# Fitting a nanobody to a YCII-related protein

The surface this nanobody covers is a patchwork of helix, strand and loop on a YCII-related domain-containing protein from Actinomycetes. All structures and binding outcomes here are computed, not measured.

Target: MSLNSASPSIGRRLFAGQAFVLLVEYTAPLERIDELLDAHRAWLDSHFADGTFLVSGPRVPREGGTILATGESRSQLEQVICHDPFVQAGAARYQIVEFTPTRGPYA

Starting nanobody: QVQLVESGGGLVQSGDSLRLSCTASGRTSGIILMGWYRQAPGKRRELVADILGNRRINYADSVKGRFTISRDNTKDTVYLQMNSLKPEDTAVYYCNAVTSYGLTEYWGKGTQVTVSS

Computed backbone of the complex, before any changes:
Amino acid sequence: MSLNSASPSIGRRLFAGQAFVLLVEYTAPLERIDELLDAHRAWLDSHFADGTFLVSGPRVPREGGTILATGESRSQLEQVICHDPFVQAGAARYQIVEFTPTRGPYA
Amino acid sequence: QVQLVESGGGLVQSGDSLRLSCTASGRTSGIILMGWYRQAPGKRRELVADILGNRRINYADSVKGRFTISRDNTKDTVYLQMNSLKPEDTAVYYCNAVTSYGLTEYWGKGTQVTVSS
Repeated sequence: MSLNSASPSIGRRLFAGQAFVLLVEYTAPLERIDELLDAHRAWLDSHFADGTFLVSGPRVPREGGTILATGESRSQLEQVICHDPFVQAGAARYQIVEFTPTRGPYA
Repeated sequence: QVQLVESGGGLVQSGDSLRLSCTASGRTSGIILMGWYRQAPGKRRELVADILGNRRINYADSVKGRFTISRDNTKDTVYLQMNSLKPEDTAVYYCNAVTSYGLTEYWGKGTQVTVSS
């Protein structure tokens, strides 16, 4: 945080030293995922608006999704995730990967 | 594109208060960070305060307890309430915004704040 903080990088401002990758794996057929997609996107949009989510997209191949997030803790993210309509319907499960950004233009 | 327009700068005396405003226009729906930087003559530009979304606020140590940042997303506007001003706060204050697409930074032209003793 030291001598380089006079003009912090965008990454420092976004992540405050912690970042999360939320790995979404579909556990239901794509037809069921598509039925839930509008509700899932509304949930995503609320967390883009509050600054928790920074970018998301479907995996290639379309077996799930990925969300780049920031937050105060893993447990905060767990509370956010439990309200995902995919999770509430039993149609997806999550893995949370926490990391400290240390290198790159966004660290 | 995003345009940022600051207002509220001026000349005040030590101990006075001043409120800066910055309104964004253009493609504002993608703005995720807004904030204020300042630059005094001969010094590096420094982050004064910023706000991520509508919840995470950060302040420089030198202004904690005296300055308050707030954001009205319905007006695409960020404010900096500056209380107990000191001559050391004299600087050009710049509005800054960062968009989620490309993490592109936008800057205002700046507004001068001068605090006389």

Numbering is sequential along each chain, not by an antibody scheme. Every substitution is in the nanobody, and each mutant is built on and compared with the current lead. At first that is the starting design, which has no reliable modelled placement on the target.

## CDR1 and CDR2

Before L to I at position 33 and D to N at position 50 go on the order sheet, do they hurt binding?

Prediction: Yes, binding suffers. The first substitution moves a branch point in CDR1, and the second removes a negative charge from CDR2. Neither design docks convincingly, so contacts cannot explain the difference. The starting design remains the lead.

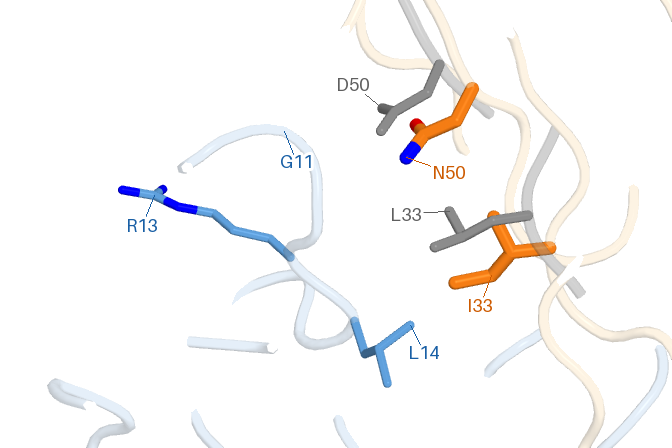
L to I at position 33 and D to N at position 50 near target G11, R13 and L14, with old side chains gray, new ones orange and target residues blue. Each close-up shows one of several predicted models, with close polar atoms joined by dashes; the discussion ignores those that don't recur across predictions.

Does binding rise after L to V at position 52 and N to T at position 54?

Prediction: Yes, it rises sharply. A definite pose appears, in which CDR2's V52 rests against target G51 and T54 makes a backbone-to-backbone hydrogen bond with target A49. Compact, beta-branched side chains may help the loop lie close to these small residues, though neither substitution can be credited alone. Both carry forward in the new lead.

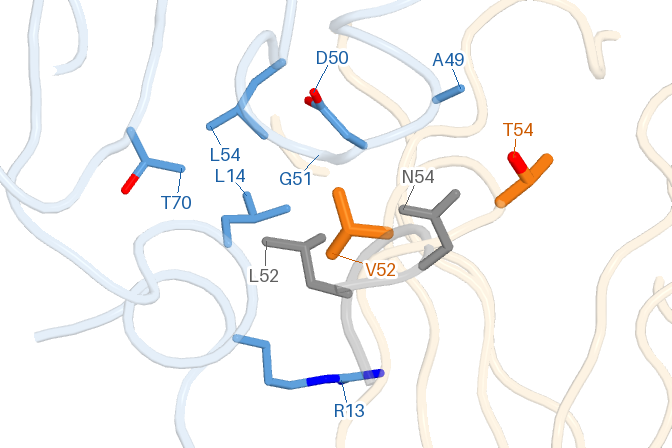
L to V at position 52 and N to T at position 54, with target A49, D50 and G51.

Does N to E at position 58 raise binding?

Prediction: It does, by a wide margin. In CDR2, N58 has no lasting contact, whereas E58 lies against target L3, plausibly because glutamate's extra methylene gives it reach. Elsewhere, nanobody I32 gains packing with target L54 and nanobody T104 with target Y106, while nanobody S100 leaves target V55. This mutant becomes the current lead.

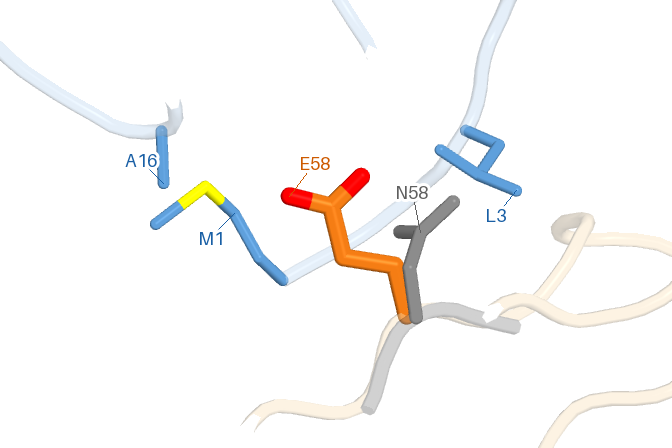
N to E at position 58, with target M1, L3 and A16.

## CDR3 and the neighbouring CDR2 surface

Would ordering Y to R at position 101 be bad for binding?

Prediction: Yes, binding suffers badly. CDR3's Y101 only grazes target Y106, and R101 holds no contact. Nanobody L103 moves against that tyrosine, but T99 loses its hydrogen bond to it and T104 its packing. Nanobody I32 also leaves target L54. Trading a ring for a flexible, charged chain seems to rearrange the loop, so the substitution is dropped.

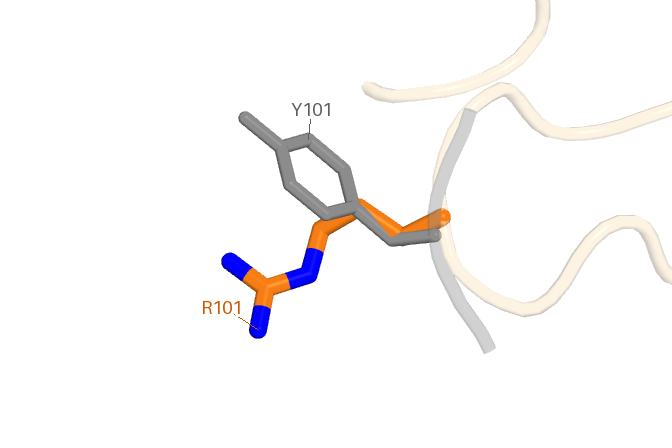
Y to R at position 101, with no target residue near enough to draw.

Does binding go up after T to D at position 99 and T to V at position 104?

Prediction: No, it falls steeply. In the lead, both CDR3 threonines hydrogen-bond to target Y106, T99 through its backbone, and T104 also packs there. Neither replacement keeps a contact. Nanobody L103 meets Y106 instead, while nanobody I32, V52 and R56 lose packing with target L54, G51 and A16, respectively. The added charge or the missing hydroxyl at 104 could be responsible. The lead stands.

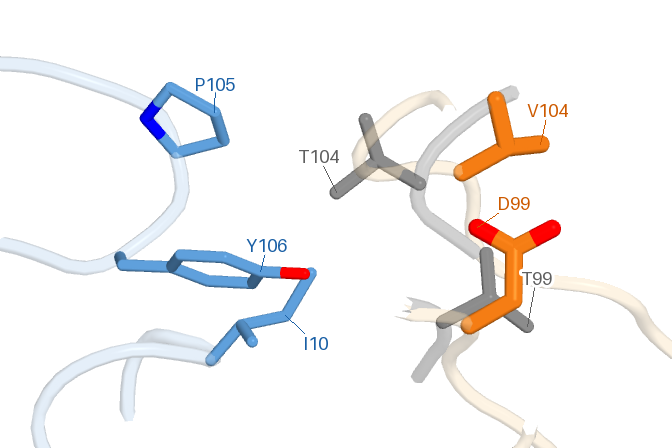
T to D at position 99 and T to V at position 104, with target I10, P105 and Y106.

Do Y to F at position 59 and V to L at position 98 raise binding?

Prediction: They don't; they lower it greatly. CDR2's Y59 brushes target S2 and L3, and F59 loses that touch. In CDR3, V98 sits against target I10 and Y106, whereas L98 meets I10 and L14. The pose shifts, parting nanobody T99 and T104 from target Y106 and nanobody I32 from target L14. The longer leucine may be the cause, but it is not tested alone. Neither substitution is kept.

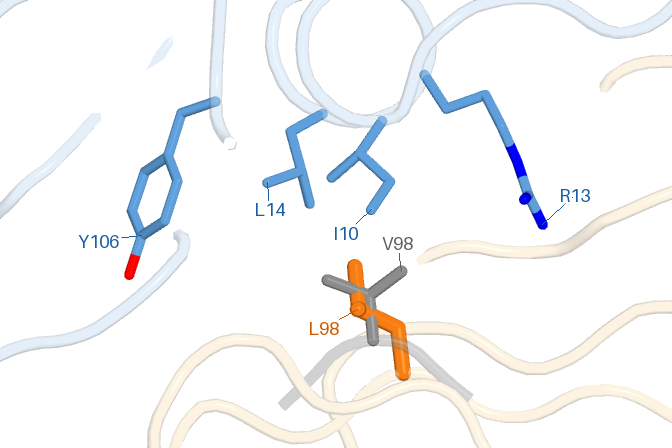
V to L at position 98, with target I10, R13, L14 and Y106.

Before R to S at position 55 is ordered, does it harm binding?

Prediction: Yes, severely. CDR2's R55 lies across target A49 and D50, and its backbone hydrogen-bonds to that of A49. With serine, the nanobody has no dependable placement. Serine could still make the backbone bond, which suggests that arginine's length or charge matters at this helix end. R55 stays.

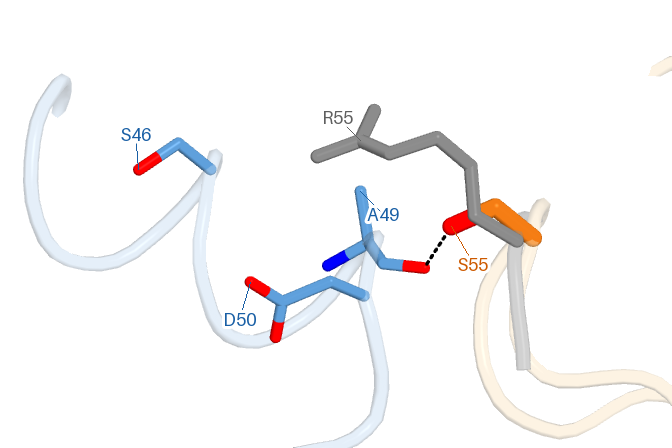
R to S at position 55, with target S46, A49 and D50.

Does binding rise after T to S at position 99 and L to I at position 103?

Prediction: Yes, it rises. S99 keeps the backbone hydrogen bond that T99 makes to target Y106, and neither L103 nor I103 holds a contact. The contacts therefore leave the gain unexplained, although these conservative substitutions might favor a suitable CDR3 shape. Both enter the current lead.

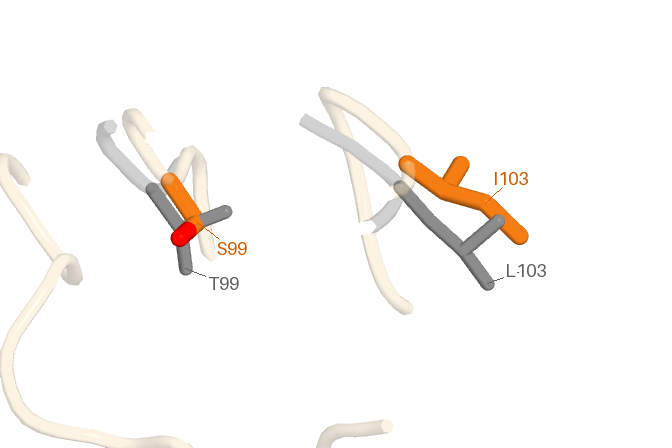
T to S at position 99 and L to I at position 103, with no target residue within drawing range.

Do S to A at position 100 and E to Y at position 105 improve binding?

Prediction: They don't; it drops heavily. CDR3's S100 only skims target V55 and Y106, but E105 packs against target I10 and forms a salt bridge with target R13. The mutant has no settled pose. Losing the charge pair is the likelier cause, though the alanine may contribute. The lead is unchanged.

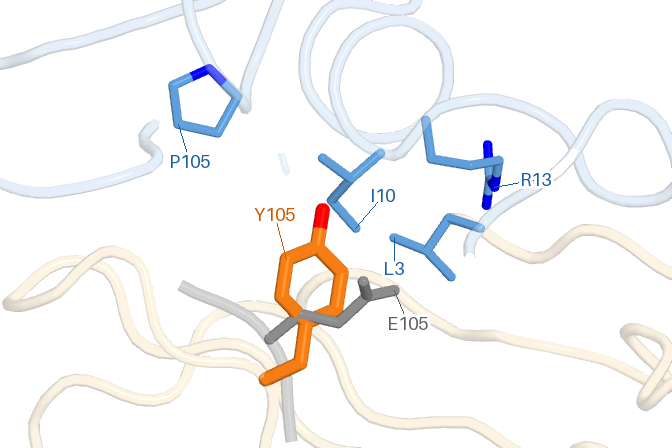
E to Y at position 105, with target L3, I10, R13 and P105.

## The CDR2 turn and nearby hydrophobic contacts

If R to W at position 55 and Y to R at position 101 go on the order sheet, does binding suffer?

Prediction: Yes, a great deal. In the current lead, R55 hydrogen-bonds to the backbone of target S46 alongside its contacts with A49 and D50, while Y101 has no steady partner. The mutant cannot be placed reliably. Tryptophan offers bulk without arginine's charge or flexibility, but R101 is already unfavorable in an earlier lead, so both may contribute. Both are discarded.

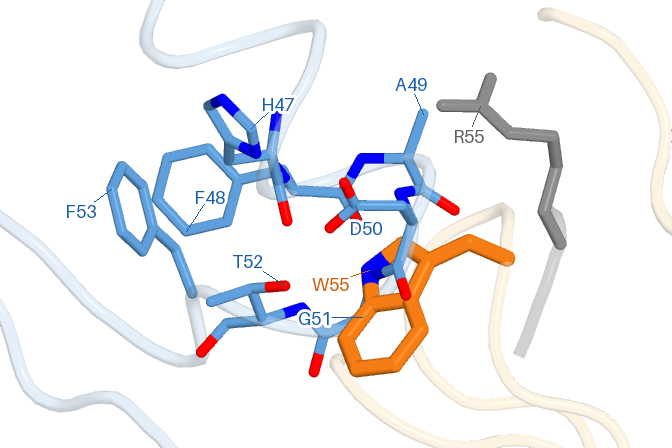
R to W at position 55, laid onto the lead's pose, with target F48, A49 and D50.

Does binding increase after T to W at position 54 and R to V at position 56?

Prediction: No, it falls a long way. Nanobody T54 pairs its backbone with target A49. R56 hydrogen-bonds to the backbones of target R13, L14 and G51 and packs against A16 and G51. No clear pose survives. Valine's side chain cannot donate those bonds, and tryptophan may crowd the turn. The lead holds.

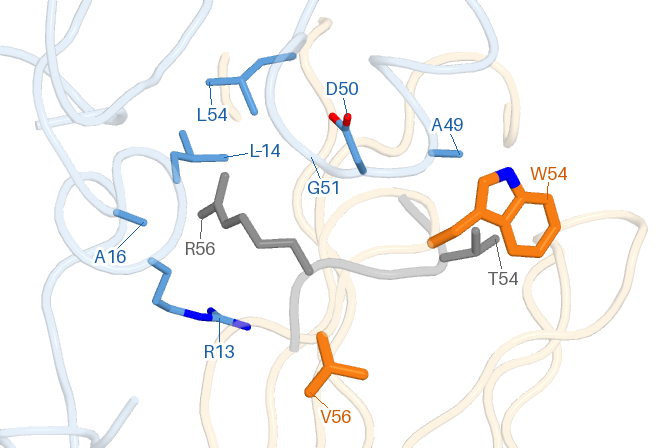
T to W at position 54 and R to V at position 56, laid onto the lead's pose, with target R13, L14, A49 and G51.

Do V to F at position 52 and S to T at position 99 raise binding?

Prediction: They don't; they lower it markedly. V52's packing against target G51 and S99's backbone bond to target Y106 give way to an uncertain placement. Earlier leads dock with T99, so suspicion falls on phenylalanine, which may be too large for the close approach to glycine. Neither is adopted.

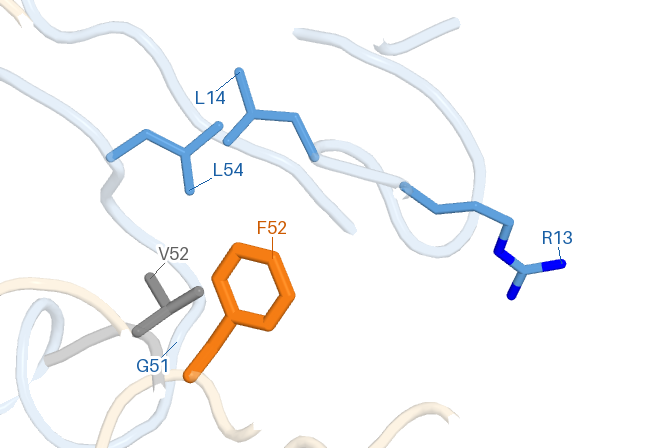
V to F at position 52, with target R13, L14, G51 and L54.

Would an order for I to V at position 32 and T to R at position 54 cost any binding?

Prediction: Yes, the loss is large. CDR1's I32 nestles among target L14, L54 and V55, and nanobody T54 bonds to the backbone of target A49. The mutant finds no convincing pose. Valine may underfill the hydrophobic patch, or arginine may disturb the turn. The lead keeps its place.

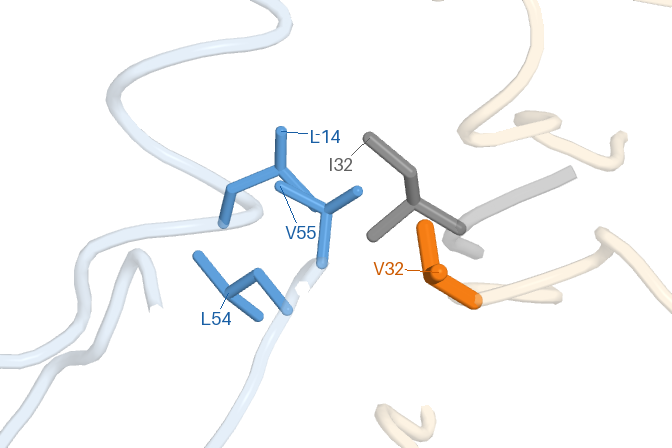
I to V at position 32, with target L14, L54 and V55.

Does binding rise after R to I at position 55 and R to V at position 56?

Prediction: No, it plunges. The lead's arginines hydrogen-bond to the target backbone, R55 around S46 and R56 at R13, L14 and G51. With both replaced, placement becomes unreliable. Branched hydrocarbons probably cannot serve a surface that offers backbone oxygens to hydrogen-bond donors. Both arginines stay.

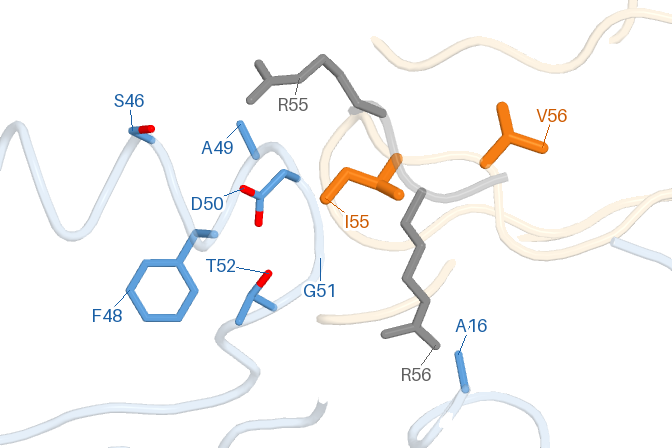
R to I at position 55 and R to V at position 56, laid onto the lead's pose, with target A16, S46, A49 and G51.

Do I to K at position 32 and L to R at position 33 strengthen binding?

Prediction: They don't; they weaken it drastically. In CDR1, I32 covers target L14, L54 and V55, and L33 leans on target R13 and L14. The mutant lacks a credible pose, plausibly because it puts positive charges on a greasy patch beside a target arginine. The pair is set aside.

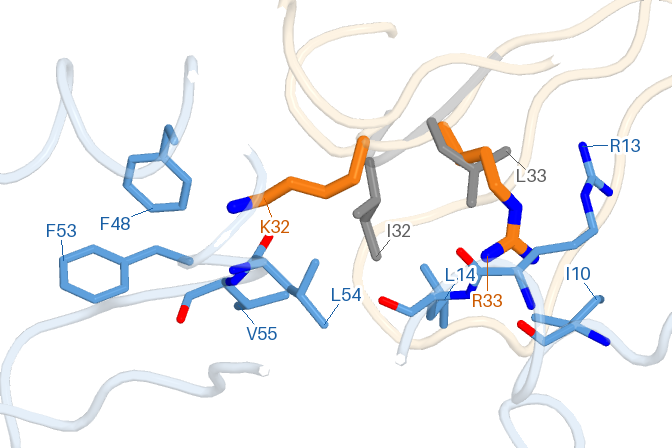
I to K at position 32 and L to R at position 33, laid onto the lead's pose, with target R13, L14, L54 and V55.

Before G to R at position 53 joins the order sheet, does it hurt binding?

Prediction: Yes, considerably. CDR2's G53 just brushes target F48 and A49, yet arginine here leaves the nanobody without a defined pose. There may be no room for it, or the turn may need glycine's backbone freedom. G53 is retained.

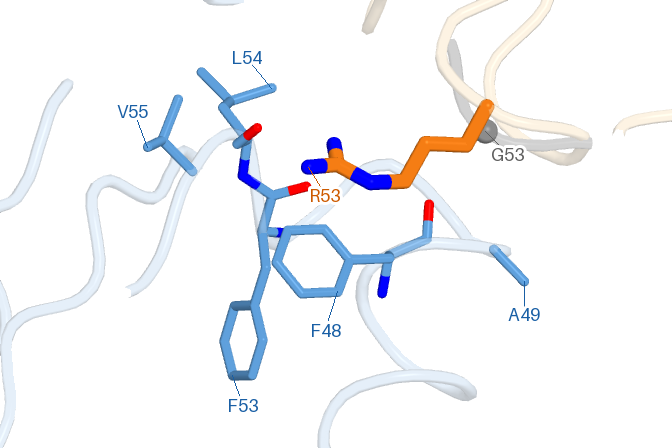
G to R at position 53, laid onto the lead's pose, with target F48, A49 and L54.

## The whole interface

The best design carries V52, T54, E58, S99 and I103. It has a confidently modelled interface and is predicted to bind far better than the start.

Final nanobody: QVQLVESGGGLVQSGDSLRLSCTASGRTSGIILMGWYRQAPGKRRELVADIVGTRRIEYADSVKGRFTISRDNTKDTVYLQMNSLKPEDTAVYYCNAVSSYGITEYWGKGTQVTVSS

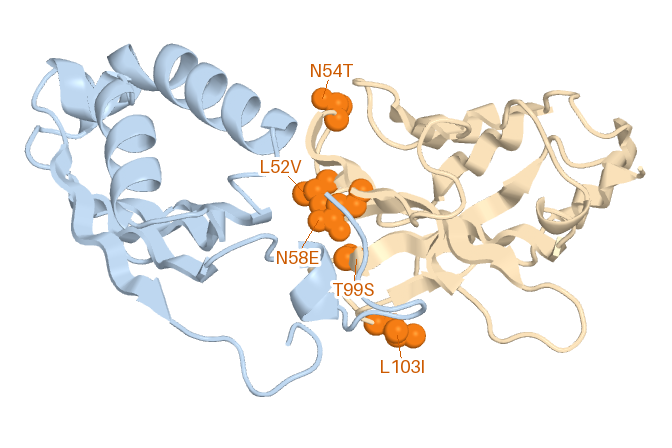
The final complex, with the target pale blue, the nanobody pale orange and side chains that differ from the start as orange spheres.

The predictions favor hydrophobic nanobody residues at 32 and 33 over target L14 and its neighbours, and acidic partners for target R13. Nanobody D50 and E105 form salt bridges with that arginine, supported by hydrogen bonds from Y37 and N96.

In CDR2, they favor compact V52, G53 and T54, then arginines at 55 and 56 to reach the target backbone. Nanobody E58 lies along the target's N-terminal segment, as do framework residues E46, L47 and D61, which these mutants leave untested. In CDR3, V98, S99 and T104 gather around target Y106, and Y101 is favored over arginine despite having little contact.

The predictions disfavor bulk at 52 to 54, replacing either CDR2 arginine, positive charge at 32 and 33, and removing the acids that face target R13. Much of this rests on paired substitutions, so the clearest single-position preferences are for R55, G53, E58 and Y101.